Side-chain changes in a minibinder against a TF-B3 domain-containing protein

A tryptophan in a loop is the most distinctive residue of this site, which also takes in methionine-bearing strands and a helix with charged side chains. The target is a TF-B3 domain-containing protein from Malvaceae, possibly a single domain of it, and the binder has 84 residues and three helices.

Target sequence: MQNPDQAKERFSKRLTQNEIEKCLVLFPITAVEGIFTFEEGRMFCLDVVGRTGEAWTFMATFQTNEDMGSVVSISWPQFVREKALKANDEVTFVRLAPDENDNIHWKKFKIEVRRKIRLFGQDIWGDLMV

Starting binder: METREERLERRLEEALRRLGKVVQVLGFEAEEEFLRELREFREREKERREAEGRPLDLPDPDYLEARVNAIERIVRRLERRAAQ

In silico complex, binder last:
Amino acid sequence: MQNPDQAKERFSKRLTQNEIEKCLVLFPITAVEGIFTFEEGRMFCLDVVGRTGEAWTFMATFQTNEDMGSVVSISWPQFVREKALKANDEVTFVRLAPDENDNIHWKKFKIEVRRKIRLFGQDIWGDLMV
Amino acid sequence: METREERLERRLEEALRRLGKVVQVLGFEAEEEFLRELREFREREKERREAEGRPLDLPDPDYLEARVNAIERIVRRLERRAAQ
Repeated sequence: MQNPDQAKERFSKRLTQNEIEKCLVLFPITAVEGIFTFEEGRMFCLDVVGRTGEAWTFMATFQTNEDMGSVVSISWPQFVREKALKANDEVTFVRLAPDENDNIHWKKFKIEVRRKIRLFGQDIWGDLMV
Repeated sequence: METREERLERRLEEALRRLGKVVQVLGFEAEEEFLRELREFREREKERREAEGRPLDLPDPDYLEARVNAIERIVRRLERRAAQ
């Protein structure tokens, strides 16, 4: 980040095997500061659009996880299955067109997924067409 | 005075709170059904708006209200099932 005064616009992580199996992805609230404000137990819809223009809605919840503390838990079972996501895939959410609406229920994101591919002894990141 | 957007936020928060209780009773099946039906609603709304020359964008108060209405309908259906 070259300019910390600009709105934080993205967050990402590598998916764990457990997250794939449960069709949930967990982000510690520290990874999403500036995008979400933690409120224990609050649920919201997360609107996303993929690279292909396909729209999705995920269910998200602020909760306290015994292992990670305060998190945003995102439930995305159809996306995981239809796009055949795997452990170690990198998912990135990119905030779209932030506007005057600061309400968590109206935020929209682009979703991007990258996968590491082993070619000729090298690791190369490729974008999945999601 | 409460704005249209603030009323929609309040309705949505209450509906999602109710959904959370239903999911506790019915489990993941209810959450998956909710998400599937909401996705179908979004697809139908997208098609209707494209036919009208009004592509789906945010923020759009009319779309947001239609989505809240749909969410409330889906949650009521699931609540009735949880009560059986």

All structures and binding effects here are computed predictions, and none has been measured. Each mutant is compared with the parent sequence, meaning the best design up to that point. Changes are always in the binder.

1. L38W/R39S/L64F. In helix 2, binder L38 grazes target C45 and T57, while binder R39 lies against target W56 and forms salt bridges with E54 and E82. Binder L64, in helix 3, rests on target W106. Predicted affinity falls sharply, and the mutant cannot be placed reliably. Lost charge pairing or added bulk could be responsible.

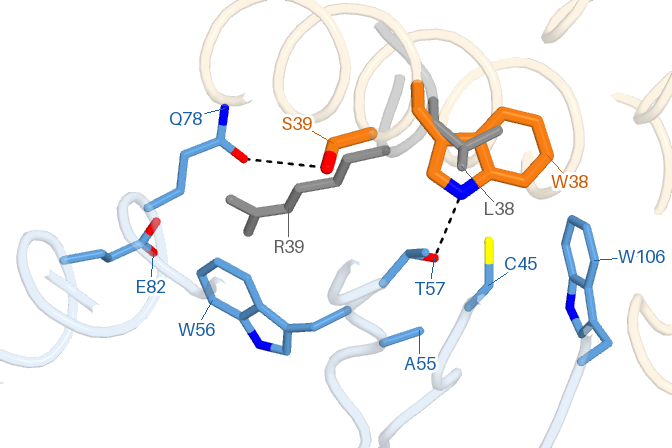
R39S and L38W near target W56, T57 and E82, with old side chains gray, new ones orange and target residues blue. Dashes in these pictures mark polar contacts in a single prediction; the text follows the consensus of the predictions, so the two can differ.

2. R67I. Binder R67, in helix 3, forms a salt bridge with target D47, hydrogen-bonds to the target H105 backbone and touches W106. The mutant is far inferior by the score. No dependable complex emerges, plausibly because isoleucine supplies neither the charge nor the side-chain hydrogen bond.

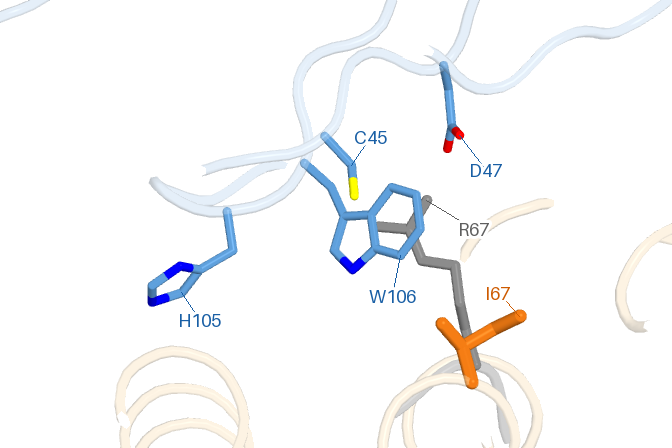
R67I with target D47, H105 and W106.

3. L35W. This helix 2 leucine nestles against target F58, M59 and P77. The change is predicted to weaken binding greatly and leaves the binding mode uncertain. An indole ring is probably too large for this hydrophobic patch.

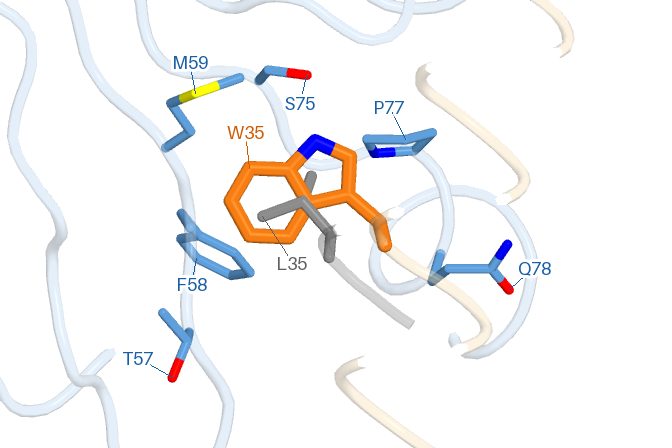
L35W beside target F58, M59 and P77.

4. E13S. In helix 1, binder E13 makes a salt bridge with target R42 and touches target H105. Predicted affinity decreases. There is no trustworthy pose to inspect, but a short, neutral serine would give up the charge pair.

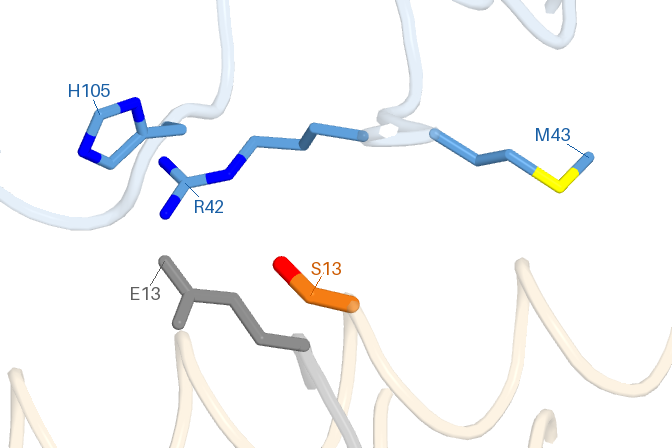
E13S near target R42, M43 and H105.

5. L38V/L58I/R67I. Binder L38 skims target C45 and T57, binder loop residue L58 meets target K108, and binder R67 pairs with target D47. This mutant is inferior by the score, with no reliable placement. Losing the arginine is a likely cause, though the contacts do not explain why the drop is milder than with R67I alone.

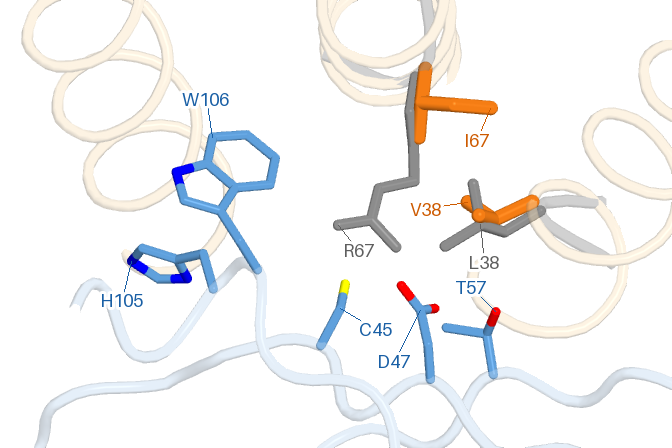
R67I and L38V laid onto the parent pose, near target C45, D47 and T57.

6. E5A/E9L/E32K. In helix 1, binder E5 brushes target N101 and W106, and binder E9 hydrogen-bonds to target N103. Binder E32, in helix 2, contacts target P77 and Q78 and pairs with target R81. Predicted affinity falls steeply, and the complex is poorly defined. Lysine may repel target R81, but that effect is not isolated.

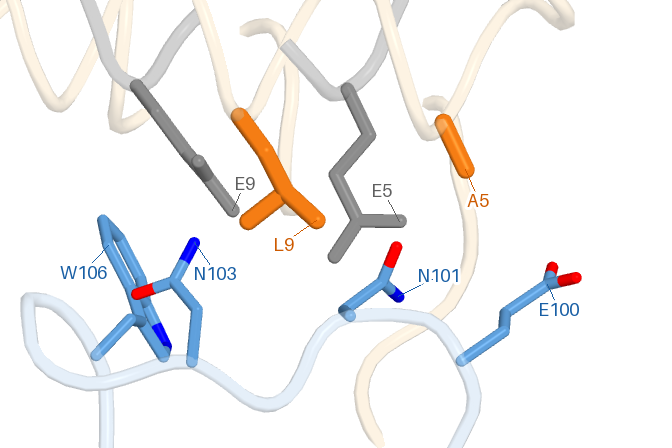
E9L and E5A with target N101, N103 and W106.

7. E31A/F34I/P59H. On helix 2, binder E31 hydrogen-bonds to target S75 and binder F34 leans on target M59, while the binder's loop residue P59 has no lasting contact. The combination is predicted to weaken binding greatly. Without a credible pose, the loss of the aromatic ring is only one possible explanation.

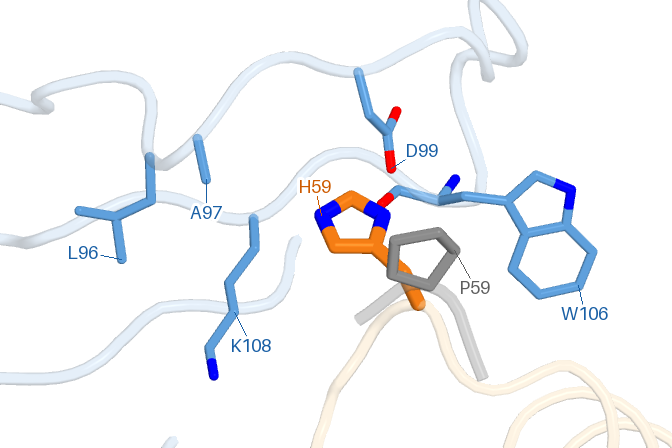
P59H laid onto the parent pose, near target D99, W106 and K108.

8. G20A. This helix 1 glycine only just reaches target M43. Predicted affinity decreases, and the binder's position becomes uncertain. The contacts do not explain the cost of the added methyl group.

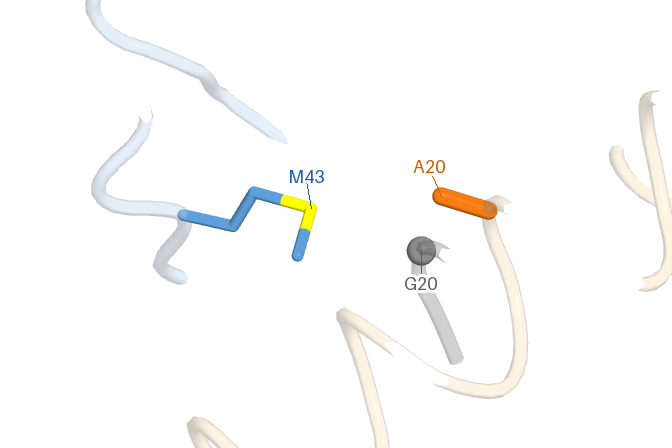
G20A beside target M43.

9. E13D. The binder glutamate lies against target H105 and pairs with target R42. The mutant is far superior by the score and becomes the parent sequence. Aspartate keeps the salt bridge and adds a hydrogen bond to target H105. Taken with E13S, this suggests that the charge matters and sits better on a shorter side chain.

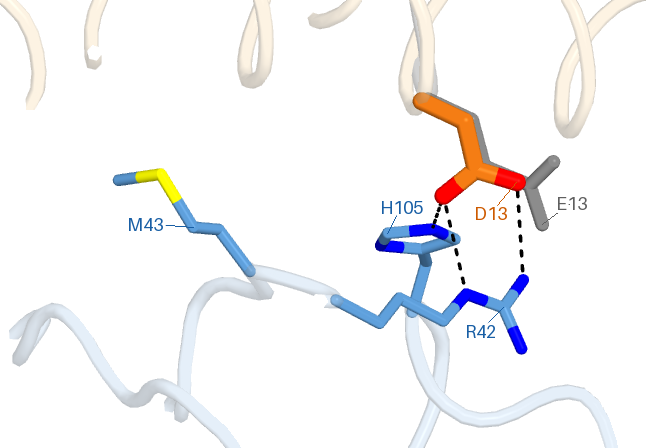
E13D with target R42, M43 and H105.

10. F28P/R42L/R67I. In helix 2, binder F28 touches target P77, and binder R42 meets target A55 and hydrogen-bonds to T57, close to the like-charged target K108. Binder R67 pairs with target D47. Predicted affinity falls sharply, with no convincing complex. Any relief of repulsion is probably outweighed by lost polar contacts or by proline disturbing the helix.

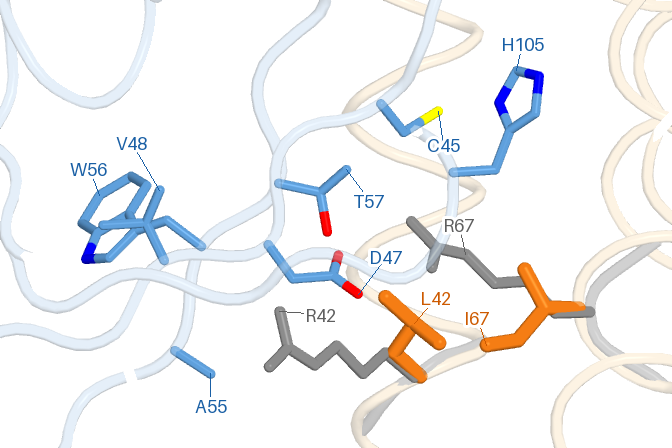
R42L and R67I laid onto the parent pose, near target D47, A55 and T57.

11. L12F. Binder L12, in helix 1, rests against target H105. Predicted affinity is essentially unchanged, so the parent sequence stays. Phenylalanine touches the same histidine, while binder L16 gains contact with target C45 and binder E31 with target M59. The ring seems tolerated without offering an advantage.

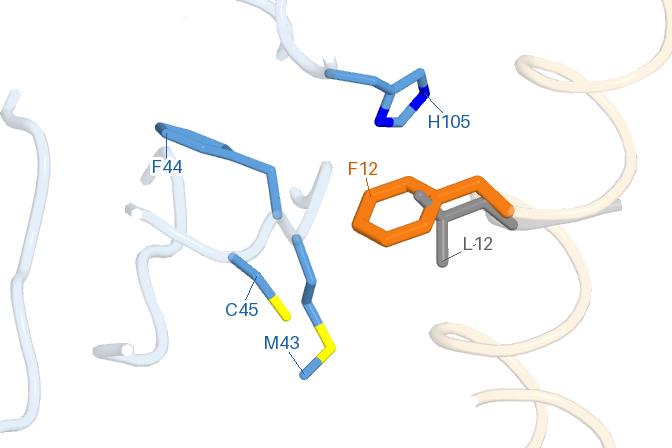
L12F near target F44, C45 and H105.

12. P59G. This loop proline has no persistent partner on the target. The change is predicted to strengthen binding and joins E13D in the parent sequence. Glycine makes no steady contact either, but binder L16 and F34 now reach target C45, and binder E31 reaches target M59. A more flexible loop may let the helices settle against the strands.

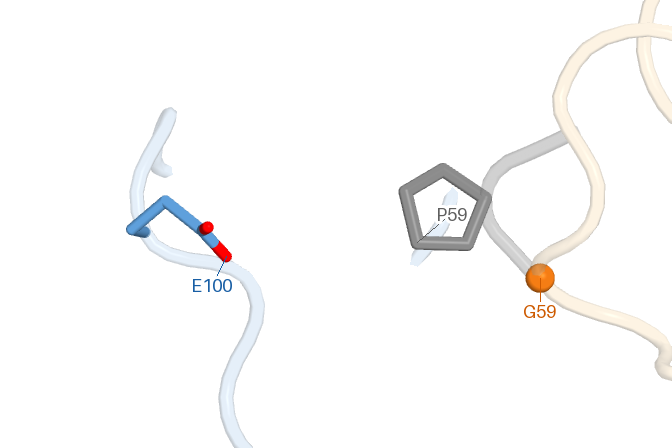
P59G with target E100.

13. L16K/R42P/R67L. Binder L16, in helix 1, covers target M43, F44 and C45. Binder R42 hydrogen-bonds to target T57 and the A55 backbone, and binder R67 pairs with target D47. By the score the mutant is far inferior, and its pose is unresolved. A charge on a hydrophobic patch, a proline within a helix and a lost salt bridge could each contribute.

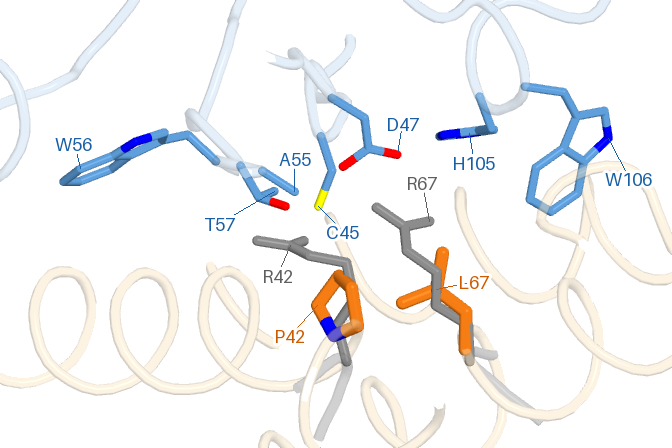
R42P and R67L laid onto the parent pose, near target D47, A55 and T57.

14. L12T/G20R/E31V. Binder L12 touches target H105 and W106, binder G20 grazes target M43, and binder E31 meets target M59 and hydrogen-bonds to S75. Predicted affinity rises greatly, and all three changes enter the parent sequence. Binder R20 lies along target G41 and M43 and hydrogen-bonds to the G41 backbone, which alanine's side chain could not do. Binder V31 keeps the contact with target M59, while binder T12 has no steady partner. Elsewhere, binder L19, L35 and R67 gain contacts with target M43, F58 and T57, respectively, as binder L8 lets go of target W106 and binder E9 of target R42 and N103. A closer fit to the strands may explain the gain, but no single change can be credited.

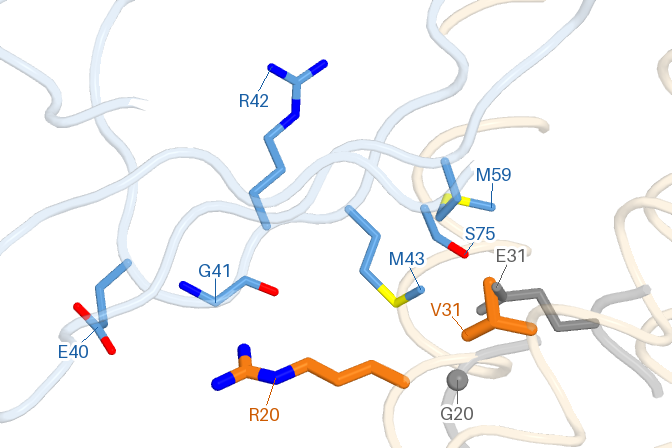
G20R and E31V with target G41, M43, M59 and S75.

15. R67I. In this parent sequence, the binder arginine pairs with target D47 and hydrogen-bonds to target T57. Predicted affinity decreases sharply. Isoleucine touches target W106 instead, and binder L19, F34 and R42 lose contacts with target M43, C45 and A55, respectively. Binder E9 regains its salt bridge with target R42, but binder E43 approaches the like-charged target E54. The arginine probably helps align the wider interface.

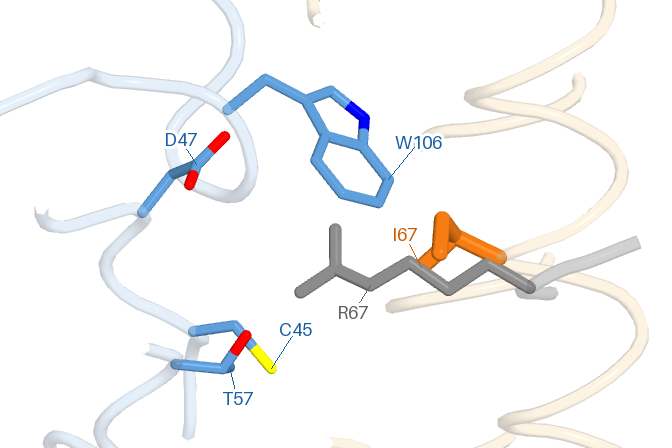
R67I beside target D47, T57 and W106.

16. L16W. The binder leucine sits on target M43 and F44. This mutant is far inferior by the score. Tryptophan keeps those contacts and reaches target C45, but binder F34 loses that cysteine and binder R67 loses its hydrogen bond to target T57. The large ring appears to crowd its neighbours.

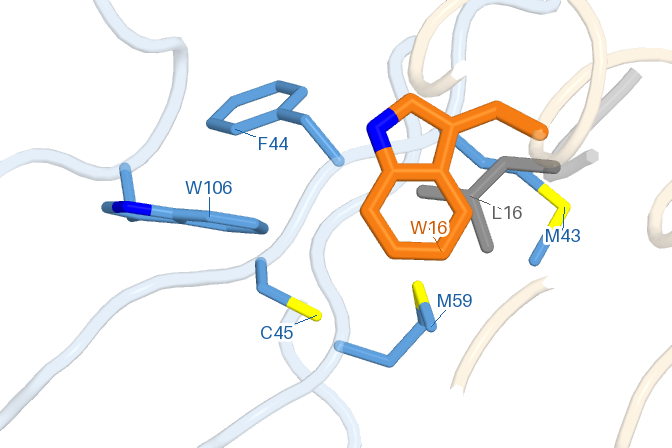
L16W with target M43, F44 and C45.

17. R42L. Binder R42 donates a hydrogen bond to the target A55 backbone. The change is predicted to weaken binding greatly. Leucine finds no lasting contact and the binder adopts a different pose, suggesting that the hydrogen bond helps set its orientation.

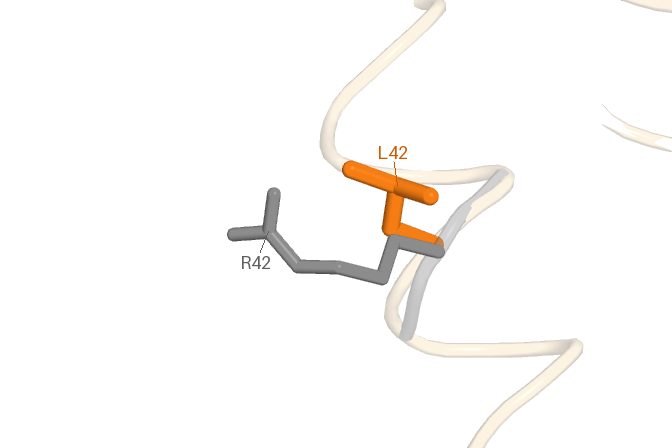
R42L, with the parent binder laid onto the new pose and no target residue close enough to draw.

18. T12L/G59F/R67L. Binder T12 has no steady contact, binder G59 brushes target I104, and binder R67 engages target D47 and T57. Predicted affinity falls steeply. Binder L12 returns to target H105 and W106 and binder F59 meets target K108, but binder L67 scarcely reaches target D47. The new packing probably cannot replace the arginine's polar contacts, and losing the loop glycine may add to the cost.

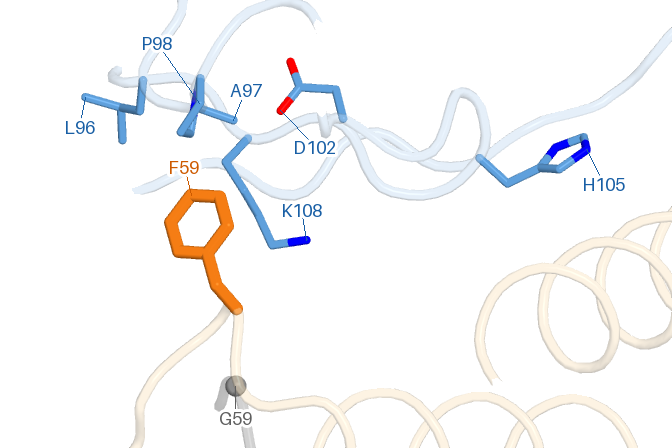
G59F near target P98, H105 and K108.

The best design overall is mutant 14, which carries L12T/E13D/G20R/E31V/P59G. It is far superior to the start by the score, and its interface is modelled with confidence.

Final binder: METREERLERRTDEALRRLRKVVQVLGFEAVEEFLRELREFREREKERREAEGRPLDLGDPDYLEARVNAIERIVRRLERRAAQ

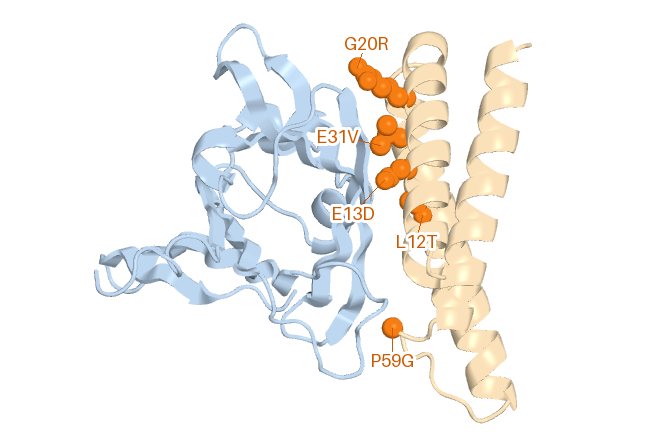
The whole final complex, with the target pale blue, the binder pale orange and side chains that differ from the start as orange spheres.

For this target, the predictions favor a hydrophobic centre of moderate bulk, with binder L16 on target M43 and F44, and binder L35 on target T57, F58 and M59. Around it, they favor an aspartate at binder position 13 facing target R42, an arginine at binder position 67 for target D47 and T57, and another at binder position 42 for the target A55 backbone. Glycine is preferred to proline at binder loop position 59.

Support for binder T12, R20 and V31 comes only from their combination. Binder F34 on target C45 and M59, binder E32 opposite target R81 and binder R39 opposite target E82 also look worth keeping, though none is changed alone. The predictions argue against tryptophan at binder positions 16 and 35, removing the charge at 13, and trading the arginine at 42 or 67 for a hydrophobic side chain.